# Editing a nanobody against thioredoxin

The target is thioredoxin from Bacilli.

Target sequence: MVKEITDATFEQETSEGLVLTDFWATWCGPCRMVAPVLEEIQEERGEALKIVKMDVDENPETPGSFGVMSIPTLLIKKDGEVVETIIGYRPKEELDEVINKYV

Starting nanobody, numbered sequentially rather than by an antibody scheme: QVQLVESGGGLVQAGGSLRLSCAASGRTDSIEFMGWFRRAPGKEREFVATILWSEGITFYTDSVKGRFTISRDHAKNTVSLQMNSLRPEDTAVYYCAALESEIGYYSVKGYNYWGQGTRVTVSA

Folding the sequences together gives this model.
Amino acid sequence: MVKEITDATFEQETSEGLVLTDFWATWCGPCRMVAPVLEEIQEERGEALKIVKMDVDENPETPGSFGVMSIPTLLIKKDGEVVETIIGYRPKEELDEVINKYV
Amino acid sequence: QVQLVESGGGLVQAGGSLRLSCAASGRTDSIEFMGWFRRAPGKEREFVATILWSEGITFYTDSVKGRFTISRDHAKNTVSLQMNSLRPEDTAVYYCAALESEIGYYSVKGYNYWGQGTRVTVSA
Repeated sequence: MVKEITDATFEQETSEGLVLTDFWATWCGPCRMVAPVLEEIQEERGEALKIVKMDVDENPETPGSFGVMSIPTLLIKKDGEVVETIIGYRPKEELDEVINKYV
Repeated sequence: QVQLVESGGGLVQAGGSLRLSCAASGRTDSIEFMGWFRRAPGKEREFVATILWSEGITFYTDSVKGRFTISRDHAKNTVSLQMNSLRPEDTAVYYCAALESEIGYYSVKGYNYWGQGTRVTVSA
């Protein structure tokens, strides 16, 4: 299950390994479409990929610091460094292709 | 560049109603939110209400919920704020604002464009 994180916990949750952060909000229709895809990917990848999510209404500082202006946005970090930023809904196949670059 | 022009302010007695209007012109295709902030005497601007332009989803500060209604008119590029059951503490200059980001809709610092303000005075 994709873990919910906050501005206060973002750095500790995303500093090691391959971590995908889903920036979302409750009012965002496309965010609801991407959520089940991310749960499927998390289940399939196990420990190779950590998927977390952050509500941008509750936690505006982190997305702002990365220049995120629209949602959903998926931020991929590897060992603390941002390696990809994916804007908007993408089907599972496209997300898998991007993730495979870093596993 | 986007220009915002407010109208509809005035003097009203407590319990009364006012309707504010804000017309947007210029390059409005990038606007994600349009809404209202207010500045009471001696205070800083605070969020009142906003509407997600494409979806019509509305957000309100707690003190106005149930009393204020924000609405949009796509054809006129306008946003309106219906203010009912007005109280003396609603006295403020009301500013129309537009935001090009989906993040920060409640924050003064997030908004890109601002109107000149329209004064609302609610007498006891």

However plausible they look, all structures and binding effects here are computed, not measured.

## 1. Binder Ile103

Problem: The template, meaning the best design so far, is at first the starting nanobody. It cannot be placed reliably on the target, so its contacts are unknown. Should a variant with tryptophan in place of Ile103, in the CDR3 loop, get priority?

Solution: No, predicted binding falls, and the template stays. The variant's placement is also uncertain, so no contact explains the cost of the larger side chain.

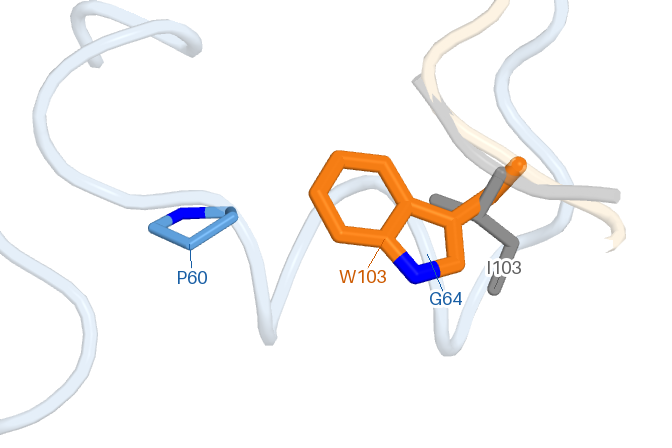
Tryptophan (orange) in place of Ile103 (gray), with target Pro60 and Gly64 (blue) and the old binder laid onto the new pose. These views use one predicted model apiece and draw its polar contacts as dashes; the text goes by what most predictions agree on, which may be fewer bonds.

## 2. Binder Ser101

Problem: Ser101 in CDR3 has no known partner. Does leucine in its place make the binder stickier?

Solution: No, it is predicted to be less sticky, and the edit is dropped. Leucine trades a small hydroxyl-bearing side chain for a greasy branch, but without a dependable complex the cause stays open.

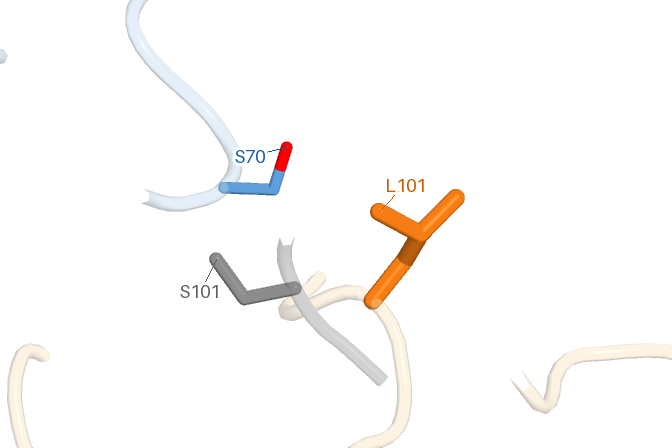
Leucine in place of Ser101, with target Ser70 and the old binder laid onto the new pose.

## 3. Binder Glu102

Problem: The contacts of Glu102 in CDR3 are undetermined. Is a variant with arginine in its place worse at binding than the template?

Solution: Yes, it is predicted to be worse, so glutamate stays. Neither design settles into a clear position, and any role for the reversed charge is a guess.

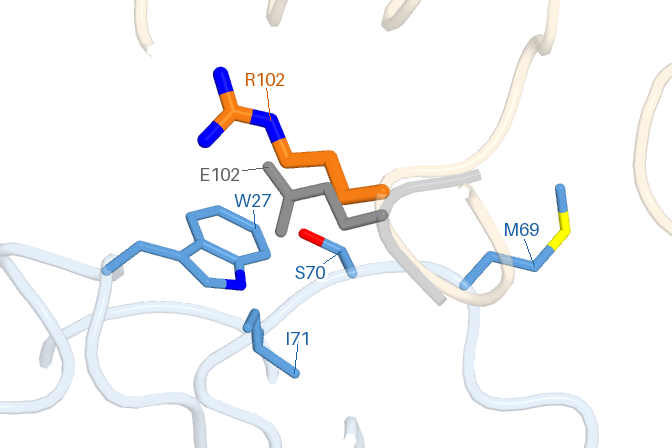
Arginine in place of Glu102, with target Trp27, Met69, Ser70 and Ile71.

## 4. Binder Ser101

Problem: Does tryptophan in place of Ser101, whose surroundings are unresolved, give better affinity than the template has?

Solution: No, predicted affinity is poorer, and serine is kept. The binding mode remains unclear. Since leucine also loses, this CDR3 position may have little room for bulk.

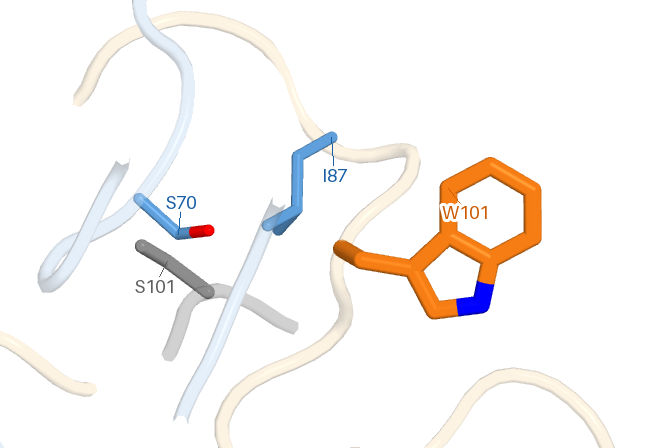
Tryptophan in place of Ser101, with target Ser70 and Ile87 and the old binder laid onto the new pose.

## 5. Binder Glu102

Problem: Phenylalanine in place of Glu102 puts an uncharged ring at a CDR3 site with no established contacts. Should it be prioritized?

Solution: No, set it aside; computed binding falls. No trustworthy interface emerges to show whether the lost acid or the added ring is responsible.

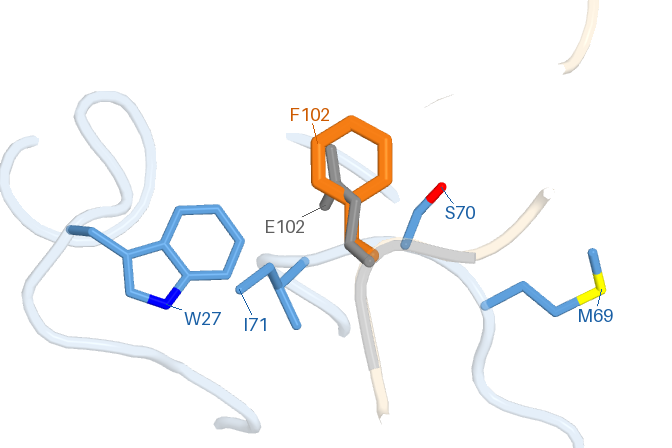
Phenylalanine in place of Glu102, with target Trp27, Met69, Ser70 and Ile71.

## 6. Binder Leu52

Problem: Leu52 lies in CDR2, with its partners unknown. Does aspartate in its place make the binder stickier?

Solution: No, it is modelled as less sticky, and leucine stays. Burying a charge where a hydrophobic group once sat can be costly, though the uncertain geometry cannot confirm that here.

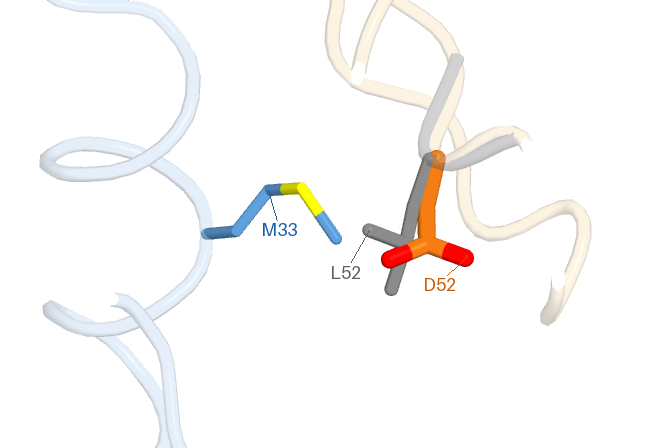
Aspartate in place of Leu52, with target Met33 and the old binder laid onto the new pose.

## 7. Binder Glu100

Problem: No contacts can be assigned to Glu100 in CDR3. Is a variant with glutamine in its place a worse binder than the template?

Solution: Yes, it is expected to be worse and is not kept. Its orientation on the target is unresolved. Glutamine has nearly the same shape as glutamate, so the charge may matter.

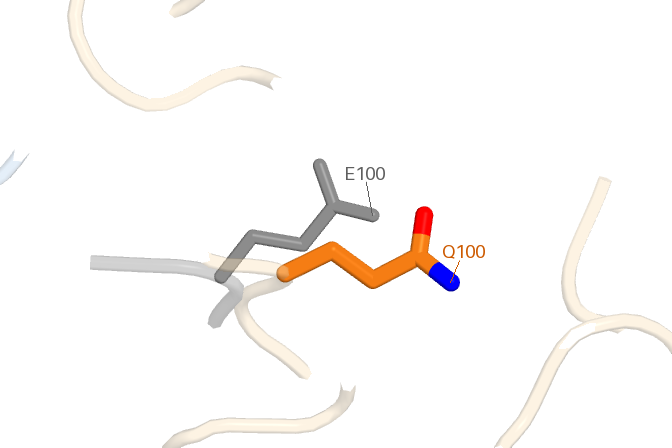
Glutamine in place of Glu100, with the old binder laid onto the new pose and no target residue near enough to draw.

## 8. Binder Glu102

Problem: Does tyrosine in place of Glu102, still without defined partners, improve on the template's affinity?

Solution: No, computed affinity is poorer, and the template stands. There are no reliable contacts to inspect, but a ring with a hydroxyl apparently cannot stand in for the acid either.

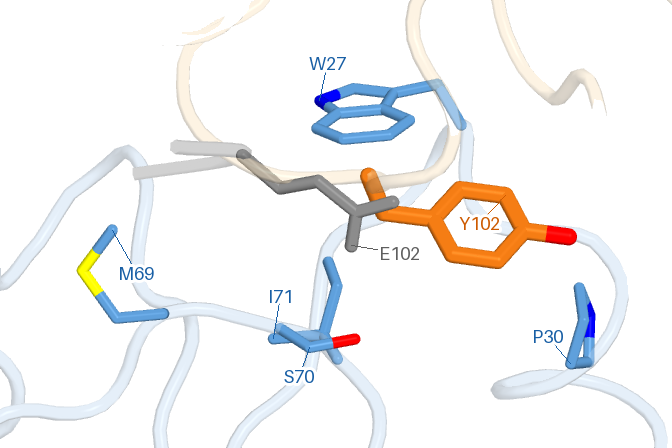
Tyrosine in place of Glu102, with target Trp27, Pro30, Met69, Ser70 and Ile71.

## 9. Binder Ile57

Problem: What Ile57 in CDR2 touches is unknown. Does leucine in its place deserve priority?

Solution: No, pass it over; predicted binding falls. The edit only moves a branch along the side chain, and the poorly defined complex offers no explanation.

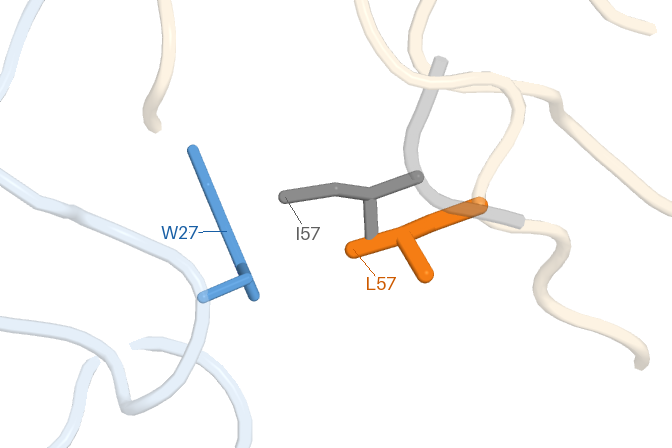
Leucine in place of Ile57, with target Trp27.

## 10. Binder Glu102 and Tyr106

Problem: This variant has isoleucine in place of Glu102 and arginine in place of Tyr106, both CDR3 residues with unassigned contacts. Is it stickier?

Solution: No, it is predicted to be less sticky, and neither edit is kept. Its placement remains doubtful. The result fits the other losses at position 102, but the two edits cannot be judged separately.

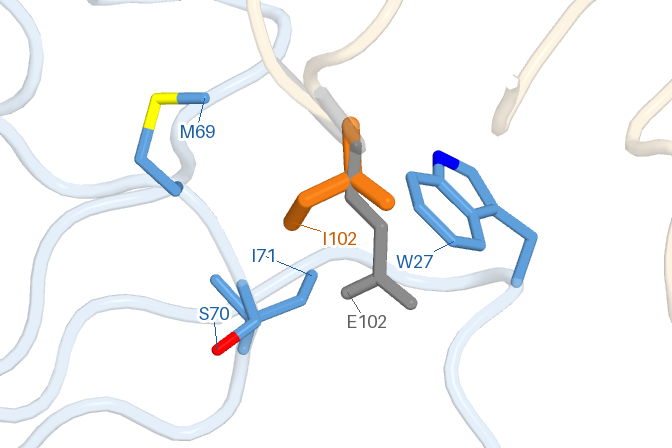
Isoleucine in place of Glu102, with target Trp27, Met69, Ser70 and Ile71.

## 11. Binder Ser107

Problem: Ser107 in CDR3 has no identifiable partner. Is a variant with tyrosine in its place worse at binding than the template?

Solution: No, it is predicted to be far better and becomes the template. The binder now takes a well-defined position, with its Tyr107 against target Pro60. Aromatic faces pair well with proline rings, so this contact plausibly anchors the loop in a way that the small serine cannot.

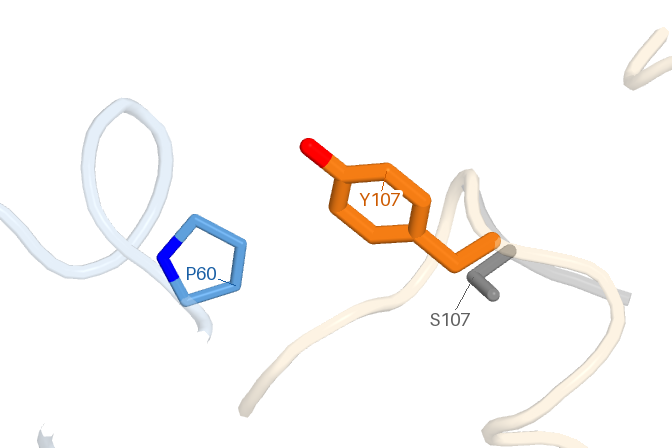
Tyrosine in place of Ser107, with target Pro60.

## 12. Binder Phe33

Problem: In the new template, Phe33 of CDR1 only grazes target Trp27. Does isoleucine in place of Phe33 give better affinity?

Solution: No, predicted affinity is far poorer, so phenylalanine stays. The binder loses its clear placement. Such a light contact hardly explains the drop; the ring may also support the neighbouring binder loops.

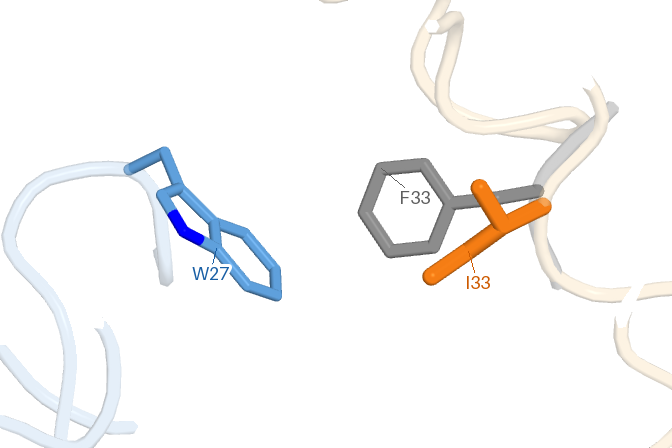
Isoleucine in place of Phe33, with target Trp27 and the variant laid onto the earlier design's pose.

## 13. Binder Glu102

Problem: Glu102 now rests against target Trp27, Ser70 and Ile71. It shares a backbone-to-backbone hydrogen bond with target Met69 and also hydrogen-bonds to the backbone of target Ile71. Should lysine in its place be prioritized?

Solution: No, predicted binding falls steeply, and the edit is discarded. The complex is no longer well defined. A carboxylate can accept a hydrogen bond from a backbone NH, whereas lysine's amine cannot. Losing that fit may also explain why the other replacements here fare poorly.

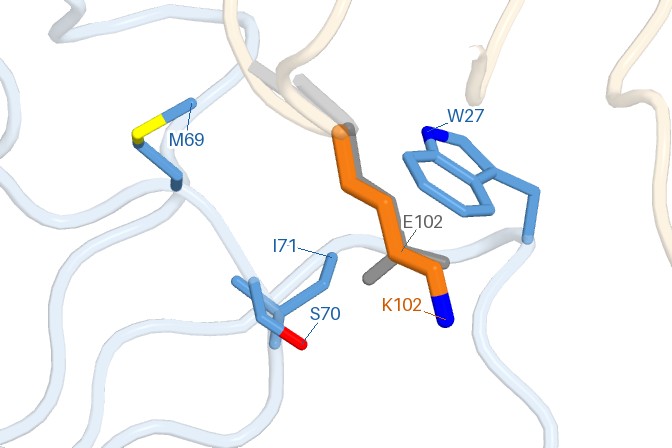
Lysine in place of Glu102, with target Trp27, Met69, Ser70 and Ile71.

## 14. Binder Ser101

Problem: Ser101 lies against target Met69 and hydrogen-bonds to its backbone. Does alanine in place of Ser101 make the binder stickier?

Solution: No, it is modelled as far less sticky, and serine remains. The variant has no dependable binding mode. Alanine removes only the hydroxyl, so bulk cannot explain every loss here. The likelier common cause is the serine hydrogen bond, which leucine and tryptophan also give up.

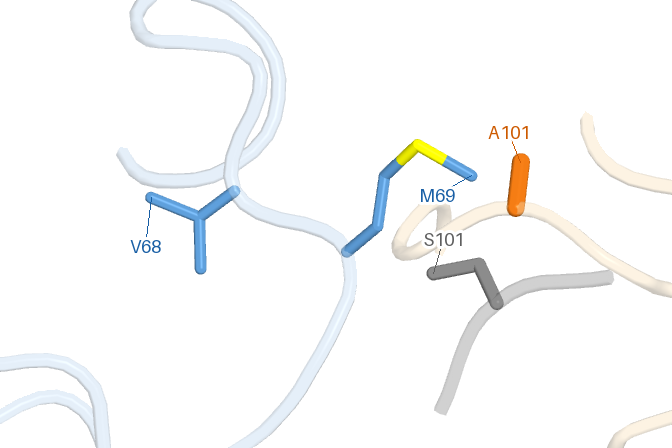
Alanine in place of Ser101, with target Val68 and Met69 and the variant laid onto the earlier design's pose.

## 15. Binder Gly110

Problem: Gly110 in CDR3 makes no consistent contact with the target. Is a variant with phenylalanine in its place a worse binder than the template?

Solution: No, it is predicted to be better, and the edit is carried forward. Binder Phe110 joins Tyr107 against target Pro60. Elsewhere, binder Ile103 gains contact with target Met69, binder Tyr105 hydrogen-bonds to target Asp57, and binder Lys109 forms a salt bridge with target Glu61. The ring probably covers surface that glycine leaves bare, helping the whole loop to settle.

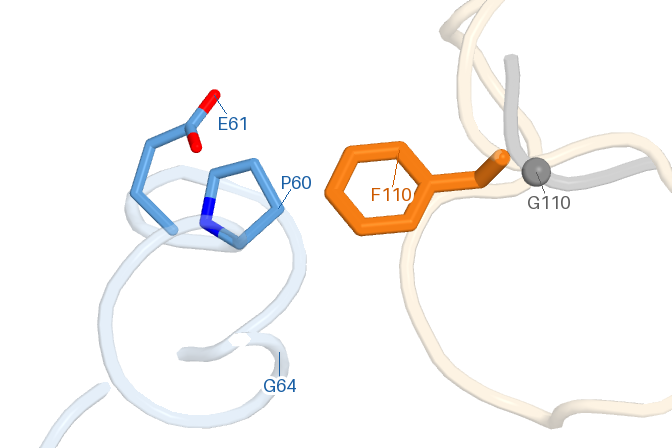
Phenylalanine in place of Gly110, with target Pro60, Glu61 and Gly64.

## 16. Binder Ser101 and Ile103

Problem: Ser101 touches target Met69 and hydrogen-bonds to its backbone, while Ile103 nestles among target Val56, Pro60, Pro63, Val68 and Met69. Do glycine in place of Ser101 and leucine in place of Ile103 together give better affinity?

Solution: No, computed affinity is far poorer, and the template is unchanged. The binder can no longer be positioned reliably. Glycine removes the hydroxyl and may loosen CDR3, while leucine may fit the hydrophobic patch less well. The alanine variant makes position 101 a suspect, but neither edit is isolated here.

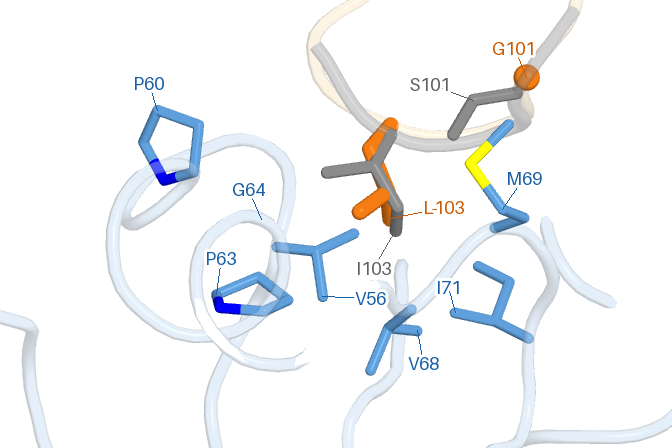
Glycine in place of Ser101 and leucine in place of Ile103, with target Val56, Pro60, Pro63, Gly64, Val68, Met69 and Ile71.

## 17. Binder Ile57

Problem: Ile57 in CDR2 just brushes target Trp27. Should methionine in its place get priority?

Solution: There is no particular reason to choose it; predicted binding is about the same, so the template keeps isoleucine. Binder Met57 and Phe33 both lie against target Trp27 in this variant. The added contact brings no clear benefit, perhaps because holding a flexible methionine still has a cost of its own.

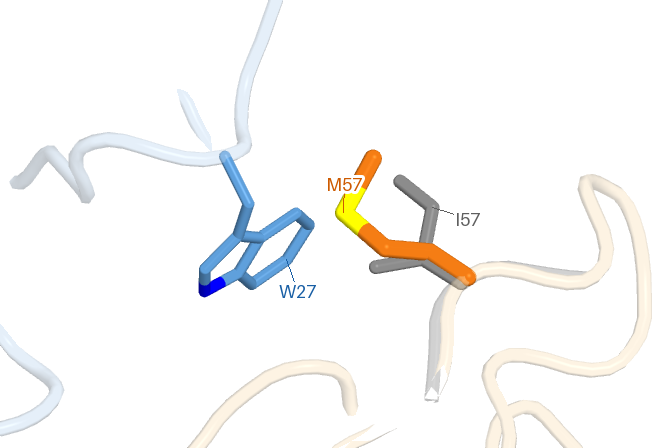
Methionine in place of Ile57, with target Trp27.

## 18. Binder Tyr106 and Phe110

Problem: In CDR3, Tyr106 leans on target Asp57 and Phe110 on target Pro60. Do lysine in place of Tyr106 and tyrosine in place of Phe110 make the binder stickier?

Solution: Yes, it is predicted to be far stickier, and both edits enter the template. Binder Lys106 forms a salt bridge with target Glu58, and binder Tyr110 keeps the contact with target Pro60. Binder Phe33 closes onto target Trp27, while binder Tyr105 loses its hydrogen bond to target Asp57. A positive charge plausibly suits this acidic stretch, but the edits come together, so neither can take the credit alone.

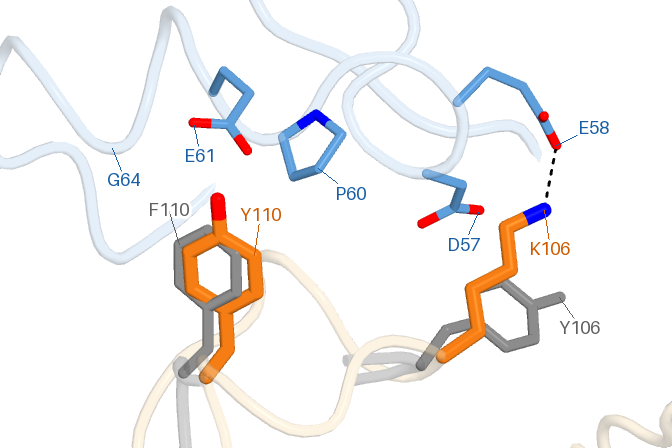
Lysine in place of Tyr106 and tyrosine in place of Phe110, with target Asp57, Glu58, Pro60, Glu61 and Gly64.

## The best design

Variant 18 is the best overall, with a confidently modelled interface and far better predicted binding than the start. It carries lysine in place of Tyr106, tyrosine in place of Ser107 and tyrosine in place of Gly110.

Final sequence: QVQLVESGGGLVQAGGSLRLSCAASGRTDSIEFMGWFRRAPGKEREFVATILWSEGITFYTDSVKGRFTISRDHAKNTVSLQMNSLRPEDTAVYYCAALESEIGYKYVKYYNYWGQGTRVTVSA

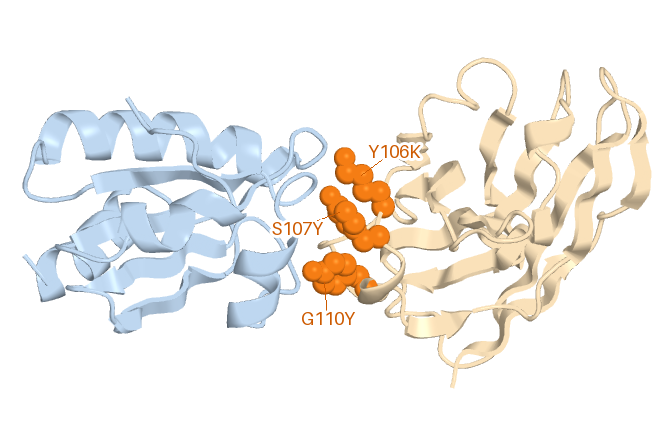
The whole final complex, with the target pale blue, the binder pale orange and the side chains that differ from the start as orange spheres.

## What this target wants from a binder

The predictions favor an interface carried mainly by CDR3. Serine at binder position 101 and glutamate at 102 supply hydrogen bonds to the target's loop backbone at Met69 and Ile71. Beside them, isoleucine at 103 fits the hydrophobic patch of target Val56, Pro60, Pro63, Val68 and Met69.

They also favor aromatic rings at binder positions 107 and 110, against Pro60 in a target helix. In the best design, binder Lys106 and Lys109 pair with target Glu58 and Glu61, and binder Tyr105 rests on target Asp57. From CDR1 and CDR2, the hydrophobic Phe33, Leu52 and Phe59 gather around target Trp27.

On the binder, the predictions argue against replacing Ser101 with a nonpolar residue, making position 102 positive or aromatic, and enlarging Ile103 to tryptophan. They also disfavor isoleucine at 33, aspartate at 52 and glutamine at 100. At position 57, leucine loses ground and methionine adds contact without a clear gain, so more contact alone is no assurance of better predicted binding.